This site on a bacterial PIN domain-containing protein poses a mixed chemical problem. Its mostly helical surface sets aromatic and aliphatic side chains among glutamates, lysines and serines, so a binder has to cover nonpolar patches while leaving polar groups access to water or a hydrogen-bond partner. The binder here is a nanobody. All structures and binding effects are computed predictions, not measurements.

Target sequence: MIAADTSAWVDYSKGVESSCSKHLEAAIFDGSLTMPAPVLFEILSAPGLTKEAEKSILELPRLEITTGFWDRAGRLRRAILKIGLKARSMDCLIAQNCIDHGIGLIASDRDFRHYLKFGLKIV

Starting nanobody: EVQLLESGGGLVQPGGSLRLSCAASGRNSSNYAIGWFRQAPGKGREFVATILPILLTTYYGDSVKGRFTISRDNSKNTAYLQMNSLRAEDTAVYYCAAARPTTRTYDLESRYDYWGQGTQVTVSS

Folding the sequences together gives this model.
Amino acid sequence: MIAADTSAWVDYSKGVESSCSKHLEAAIFDGSLTMPAPVLFEILSAPGLTKEAEKSILELPRLEITTGFWDRAGRLRRAILKIGLKARSMDCLIAQNCIDHGIGLIASDRDFRHYLKFGLKIV
Amino acid sequence: EVQLLESGGGLVQPGGSLRLSCAASGRNSSNYAIGWFRQAPGKGREFVATILPILLTTYYGDSVKGRFTISRDNSKNTAYLQMNSLRAEDTAVYYCAAARPTTRTYDLESRYDYWGQGTQVTVSS
């Protein structure tokens, strides 16, 4: 099973060729795709999302929020900020959700590399 | 392993409308892009439209853009081609086809692994 960052979904929706959109296409075809809760939040926030696309997105397997997730995510973000690195709240929530399940993340944003030493796997 | 069954073809006058259906079945068929191609007598297959899974992104051939609309009903595992403002040059056998989803080569016949048997559309006064 594999997850994708919101930017991979944006590239896919716009028909933009990128390494991430190609990995996402393969994961869709293989049926190996899972949805992080923070990514689902961002996708459902899109004003142009059609009813049919929404139904399709809601049917994907999800990464459950587990006990202590919010504490771990907050401490993860603090750890990265303390060493002077960028750590946007949404990226941290996505990373922690994937770490908790041992799920790899399709992502192009190099800021996700900050999470590798905390157990994030990047595709 | 994917089976595709077209329906909805027929005879229609110029300016008229038809809706074609492509019922998909088989293992993981919902993960495929569904496309429509058409073949007029004595010609090769021409790309008409495709729809990607999940976010339902659509692409159209230049000759049908603005007149045809492709859509997909996940609950029925069926794709539709709404054809409006039909012209004599739209006369063809229409085939639905299934391929791995892609945003790049969706219009290449060779990318499509599974094909229906076709349905005839005739536009004639």

Numbering is sequential along each chain, not by an antibody scheme, and residues belong to the nanobody unless marked as the target's. Each trial modifies the incumbent, the best design so far.

## Trial 1

P101->Y replaces a CDR3 proline that rests against target I28 and F29. The substitution is predicted to destabilize the complex. No reliable binding geometry emerges, so the contacts offer no explanation.

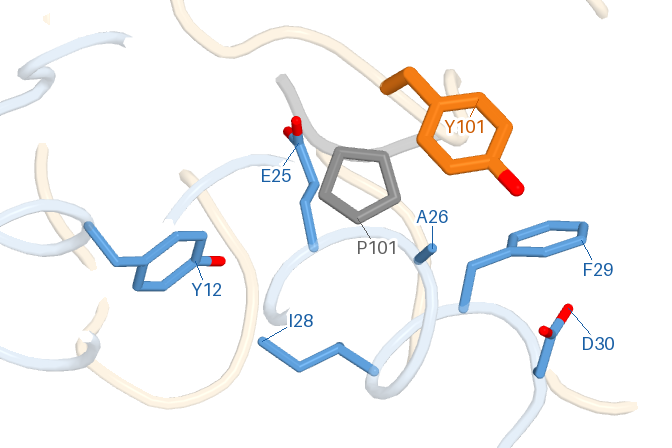
P101->Y near target E25, I28 and F29, with the old side chain gray, the new one orange and target residues blue. Dashes in these pictures mark polar contacts in a single prediction; the text counts only contacts that most of the models share.

## Trial 2

L56->P/Y59->P/T103->P introduces three prolines. L56 contacts target E52 and A53, Y59 grazes target G15, and T103 touches target Y12 and G15 while hydrogen-bonding to target E25.

The variant is expected to be a weaker binder. P56 and P103 keep their packing partners, but P59 makes no lasting contact and P103 loses the bonds to target E25, although T102 gains one. Proline lacks both a hydroxyl and a backbone NH, which may matter at 103, but the three effects are not separable.

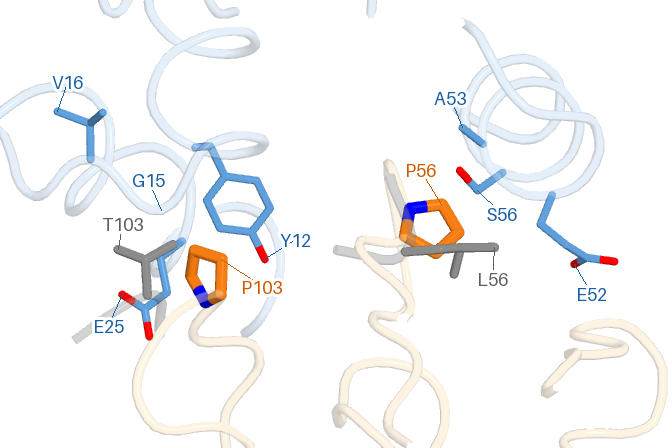
T103->P and L56->P with target Y12, G15, E25, E52 and A53.

## Trial 3

T57->P alters a CDR2 threonine that only brushes target Y12 and S13. It is predicted to stabilize the complex and is carried forward.

P57 packs against target Y12, whose hydrogen bond moves from the backbone of P53 to that of I54. The L55 backbone now bonds to target S56. Proline plausibly offers the aromatic ring a nonpolar face while stiffening the loop, outweighing lost contacts with target I28.

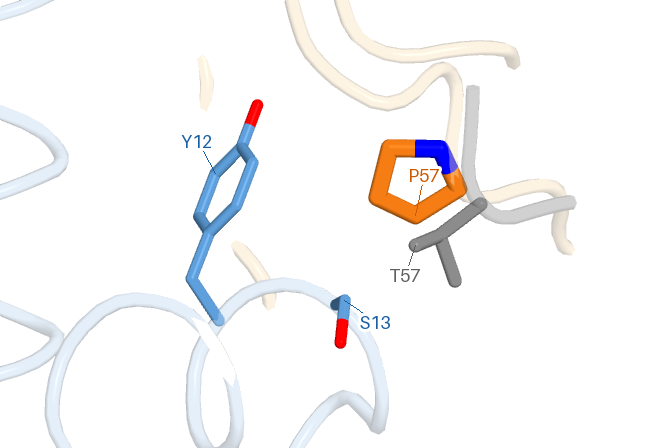
T57->P beside target Y12 and S13.

## Trial 4

L55->V shortens a CDR2 residue that contacts target W9 and I57 and bonds through its backbone to target S56. A weaker binder is expected. Valine keeps these interactions and adds target Y12, so the contacts do not explain the decline.

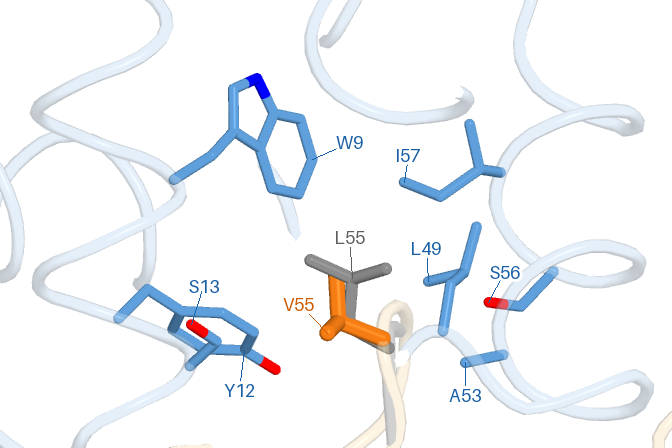
L55->V among target W9, Y12, S56 and I57.

## Trial 5

N31->R/I54->L/T103->L spans all three CDRs. N31 touches target F29 and bonds to its backbone. I54 contacts target W9 and I28 and bonds to target Y12, while T103 meets target Y12, G15 and E25.

Together the substitutions are predicted to stabilize the complex, and this variant becomes the incumbent. R31 lies against target F29 and G31 and bonds to the backbone of target D30. L54 contacts target W9, I28, S56 and L60. L103 gives up the side-chain bond to target E25 but keeps the backbone one. Broader packing may explain the gain, though no single substitution can be credited.

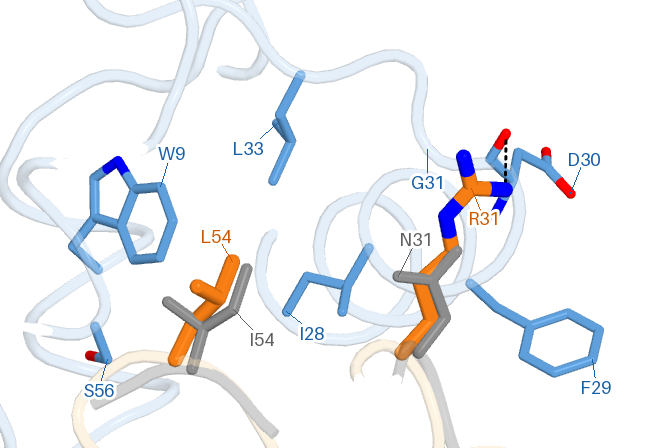
I54->L and N31->R with target W9, I28, F29, D30 and G31.

## Trial 6

L55->V is tested in the new incumbent, where the leucine contacts target W9, S13 and I57. It is predicted to destabilize the complex greatly. Valine retains those neighbours and adds target Y12, but its backbone bond to target S56 disappears, as does the contact of L56 with that serine. The shorter, beta-branched side chain may seat this loop arrangement less well.

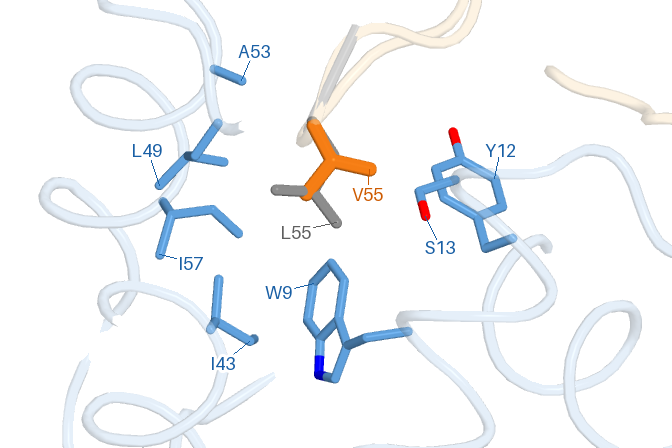
L55->V surrounded by target W9, Y12, S13 and I57.

## Trial 7

L55->V/P101->Y/T102->V changes the same leucine along with P101, which touches target F29, and T102, which skims target E25. The result is expected to be a much weaker binder. Its placement on the target is uncertain, leaving the cause unresolved.

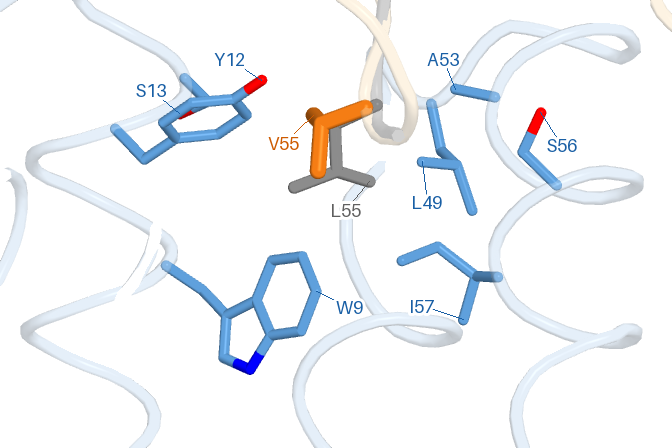
L55->V, from the triple substitution, near target W9, S13, S56 and I57.

## Trial 8

P57->I replaces the proline lying against target Y12. The complex is predicted to be strongly destabilized. The isoleucine reaches target Y12 and S13, but P53 loses its backbone bond to target Y12 and its contact with target I28. This suggests that proline's backbone constraint matters more here than nonpolar bulk.

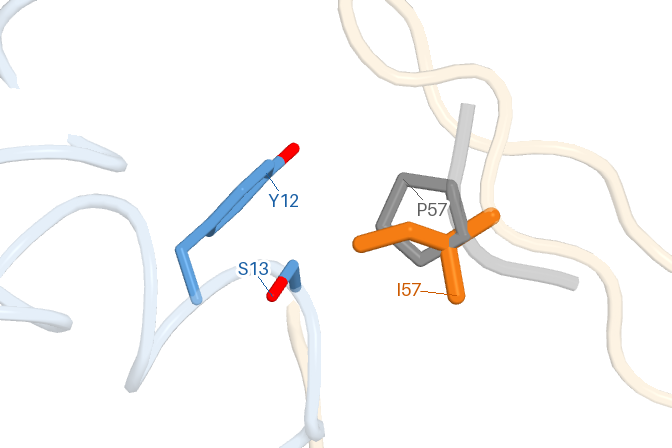
P57->I next to target Y12 and S13.

## Trial 9

In L52->G/L55->V/T102->V, the original L52 contacts target Y12, L55 contacts target W9, S13 and I57, and T102 lightly touches target E25. A far weaker binder is expected.

G52 scarcely reaches target Y12, and V102 remains peripheral. CDR2 shifts, with V55 moving to target E52 and A53 and the L56 backbone taking over the bond to target Y12 from P53. Withdrawing two leucines from the aromatic patch probably costs more than the shift recovers.

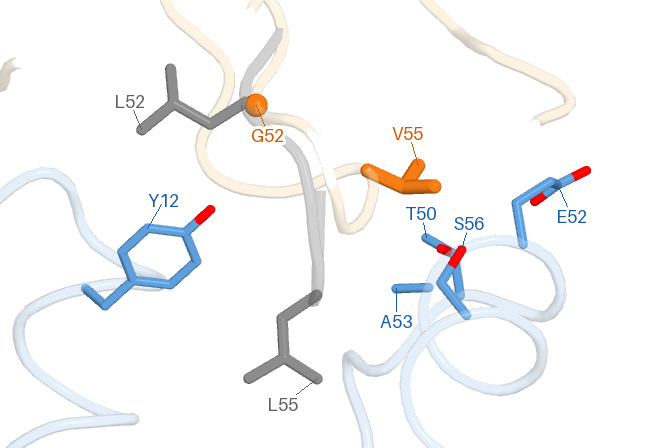
L55->V and L52->G near target Y12, E52 and A53, with the old binder laid onto the new pose.

## Trial 10

L52->G/L55->V/P101->Y replaces the same two leucines at the aromatic patch, plus the proline touching target F29. This combination is predicted to stabilize the complex and becomes the incumbent.

G52 has no persistent contact, V55 again sits on target E52 and A53, and L56 packs against target Y12 and bonds to it through the backbone. Y101 covers target E25 and A26. Because L55->V and P101->Y each fare poorly alone, the benefit appears to depend on context: the rearranged CDR2 may allow a pose that accommodates the tyrosine.

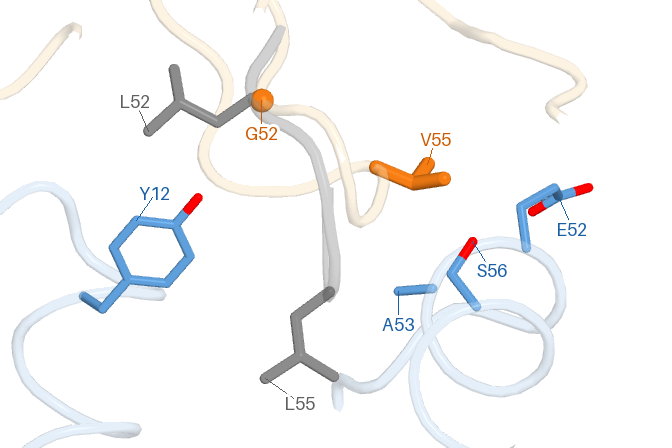
L55->V and L52->G with target Y12, E52, A53 and S56, with the old binder superimposed on the new pose.

## Trial 11

L54->N puts an amide where leucine contacts target W9, I28 and S56. The substitution is predicted to destabilize the complex severely. No dependable pose is obtained, but a polar group probably suits this largely hydrophobic patch poorly.

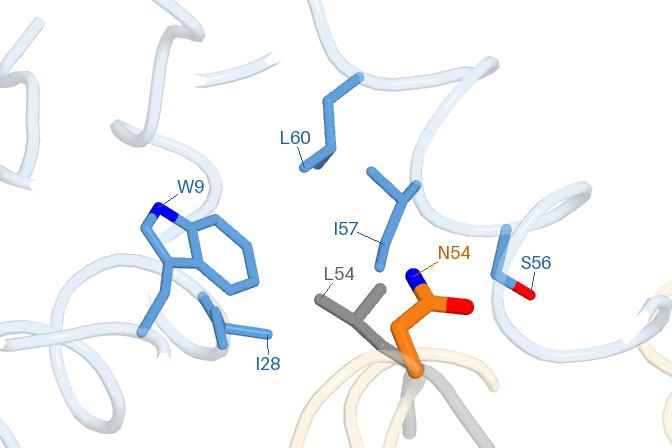
L54->N near target W9, I28 and S56, with the variant laid onto the earlier design's pose.

## Trial 12

L54->Y/P57->W/R100->L changes the leucine on target W9, I28 and S56, the proline on target Y12 and G15, and the arginine on target F29. The variant is expected to be a much weaker binder. Two large rings could crowd CDR2, but without a well-defined pose this remains conjecture.

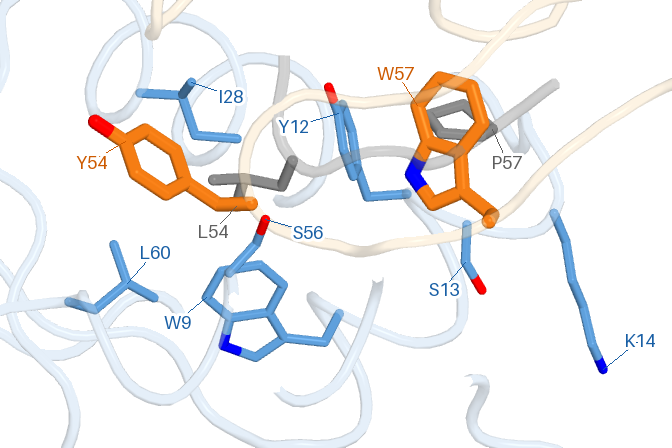
L54->Y and P57->W with target W9, Y12, S13 and I28.

## Trial 13

R104->P replaces a CDR3 arginine that lies against target E17 and forms a salt bridge with it. A large destabilization is predicted. Proline still touches the glutamate but cannot pair with its charge. The lost salt bridge is the likely cause, perhaps compounded by backbone restriction.

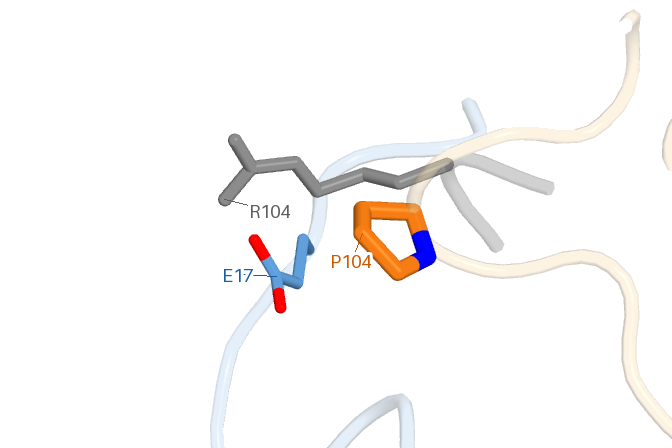
R104->P beside target E17.

## Trial 14

In L54->A/Y59->W/R100->S, the original L54 contacts target W9, I28 and S56, Y59 contacts target G15, and R100 contacts target F29. The set is predicted to destabilize the complex substantially. The new contacts cannot be assigned with confidence. Shortening residues 54 and 100 may remove useful packing, though a role for W59 cannot be excluded.

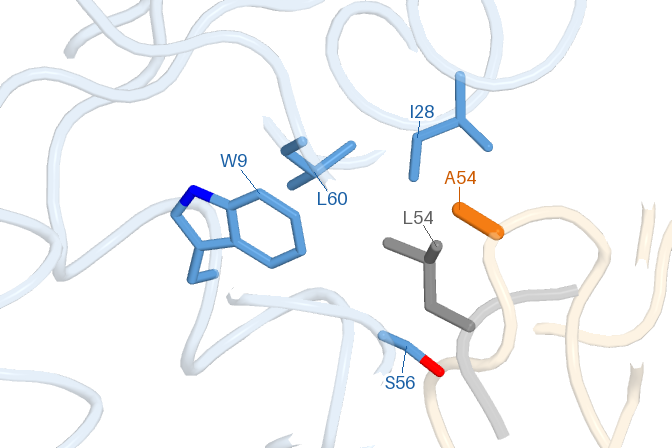
L54->A among target W9, I28, S56 and L60.

## Trial 15

P57->A removes the ring that meets target Y12 and G15. The alanine variant is expected to be a far weaker binder. A57 only grazes target Y12 and S13. L56 gains contacts with target W9 and I57 but loses its backbone bond to target Y12, and framework N74 loses its bond to target S56. As with isoleucine, the loop seems to depend on proline for its shape.

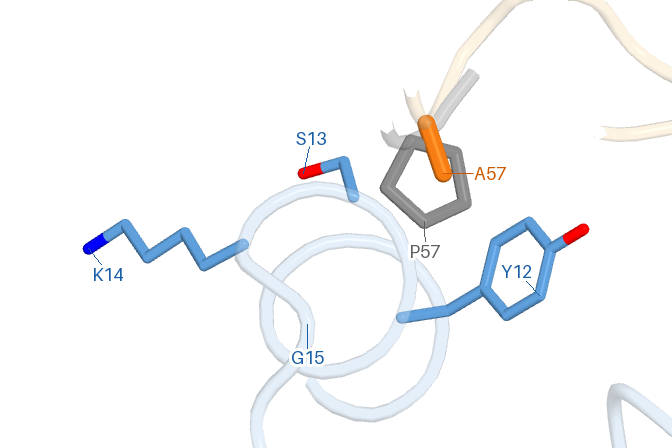
P57->A with target Y12, S13, K14 and G15.

## The final design and what the target favors

The best design comes from trial 10 and carries N31->R/L52->G/I54->L/L55->V/T57->P/P101->Y/T103->L. It is expected to be a much stronger binder than the starting nanobody, and its interface is modelled with confidence.

Final sequence: EVQLLESGGGLVQPGGSLRLSCAASGRNSSRYAIGWFRQAPGKGREFVATIGPLVLPTYYGDSVKGRFTISRDNSKNTAYLQMNSLRAEDTAVYYCAAARYTLRTYDLESRYDYWGQGTQVTVSS

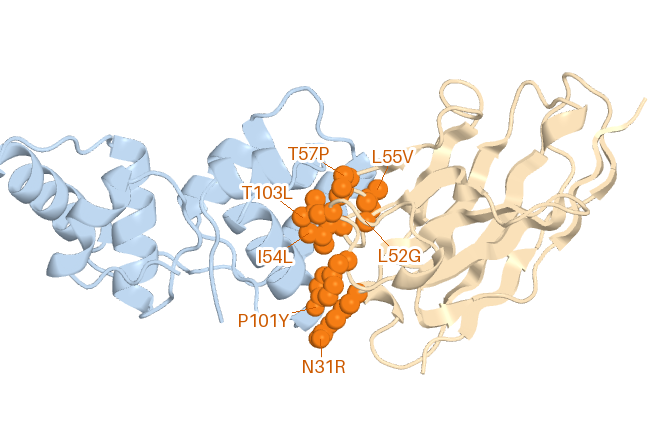
The final complex, with the target pale blue, the binder pale orange and side chains that differ from the start as orange spheres.

The predictions favor a nonpolar, well-shaped CDR2: leucine at 54 against target W9 and I28, proline at 57 against target Y12 and G15, and an L56 backbone placed to bond with target Y12. R31, Y32 and R100 cover target F29. In CDR3, Y101 and L103 supply packing around target E25, T102 hydrogen-bonds to it, and R104 provides the positive charge for target E17.

The predictions argue against replacing P57, putting proline at 104 or making 54 polar. Alanine and tyrosine at 54 also fare poorly, though both are tested only in combination. G52, V55 and Y101 are favored as a set, and every tested variant carrying only part of that set is predicted to be a weaker binder than its parent.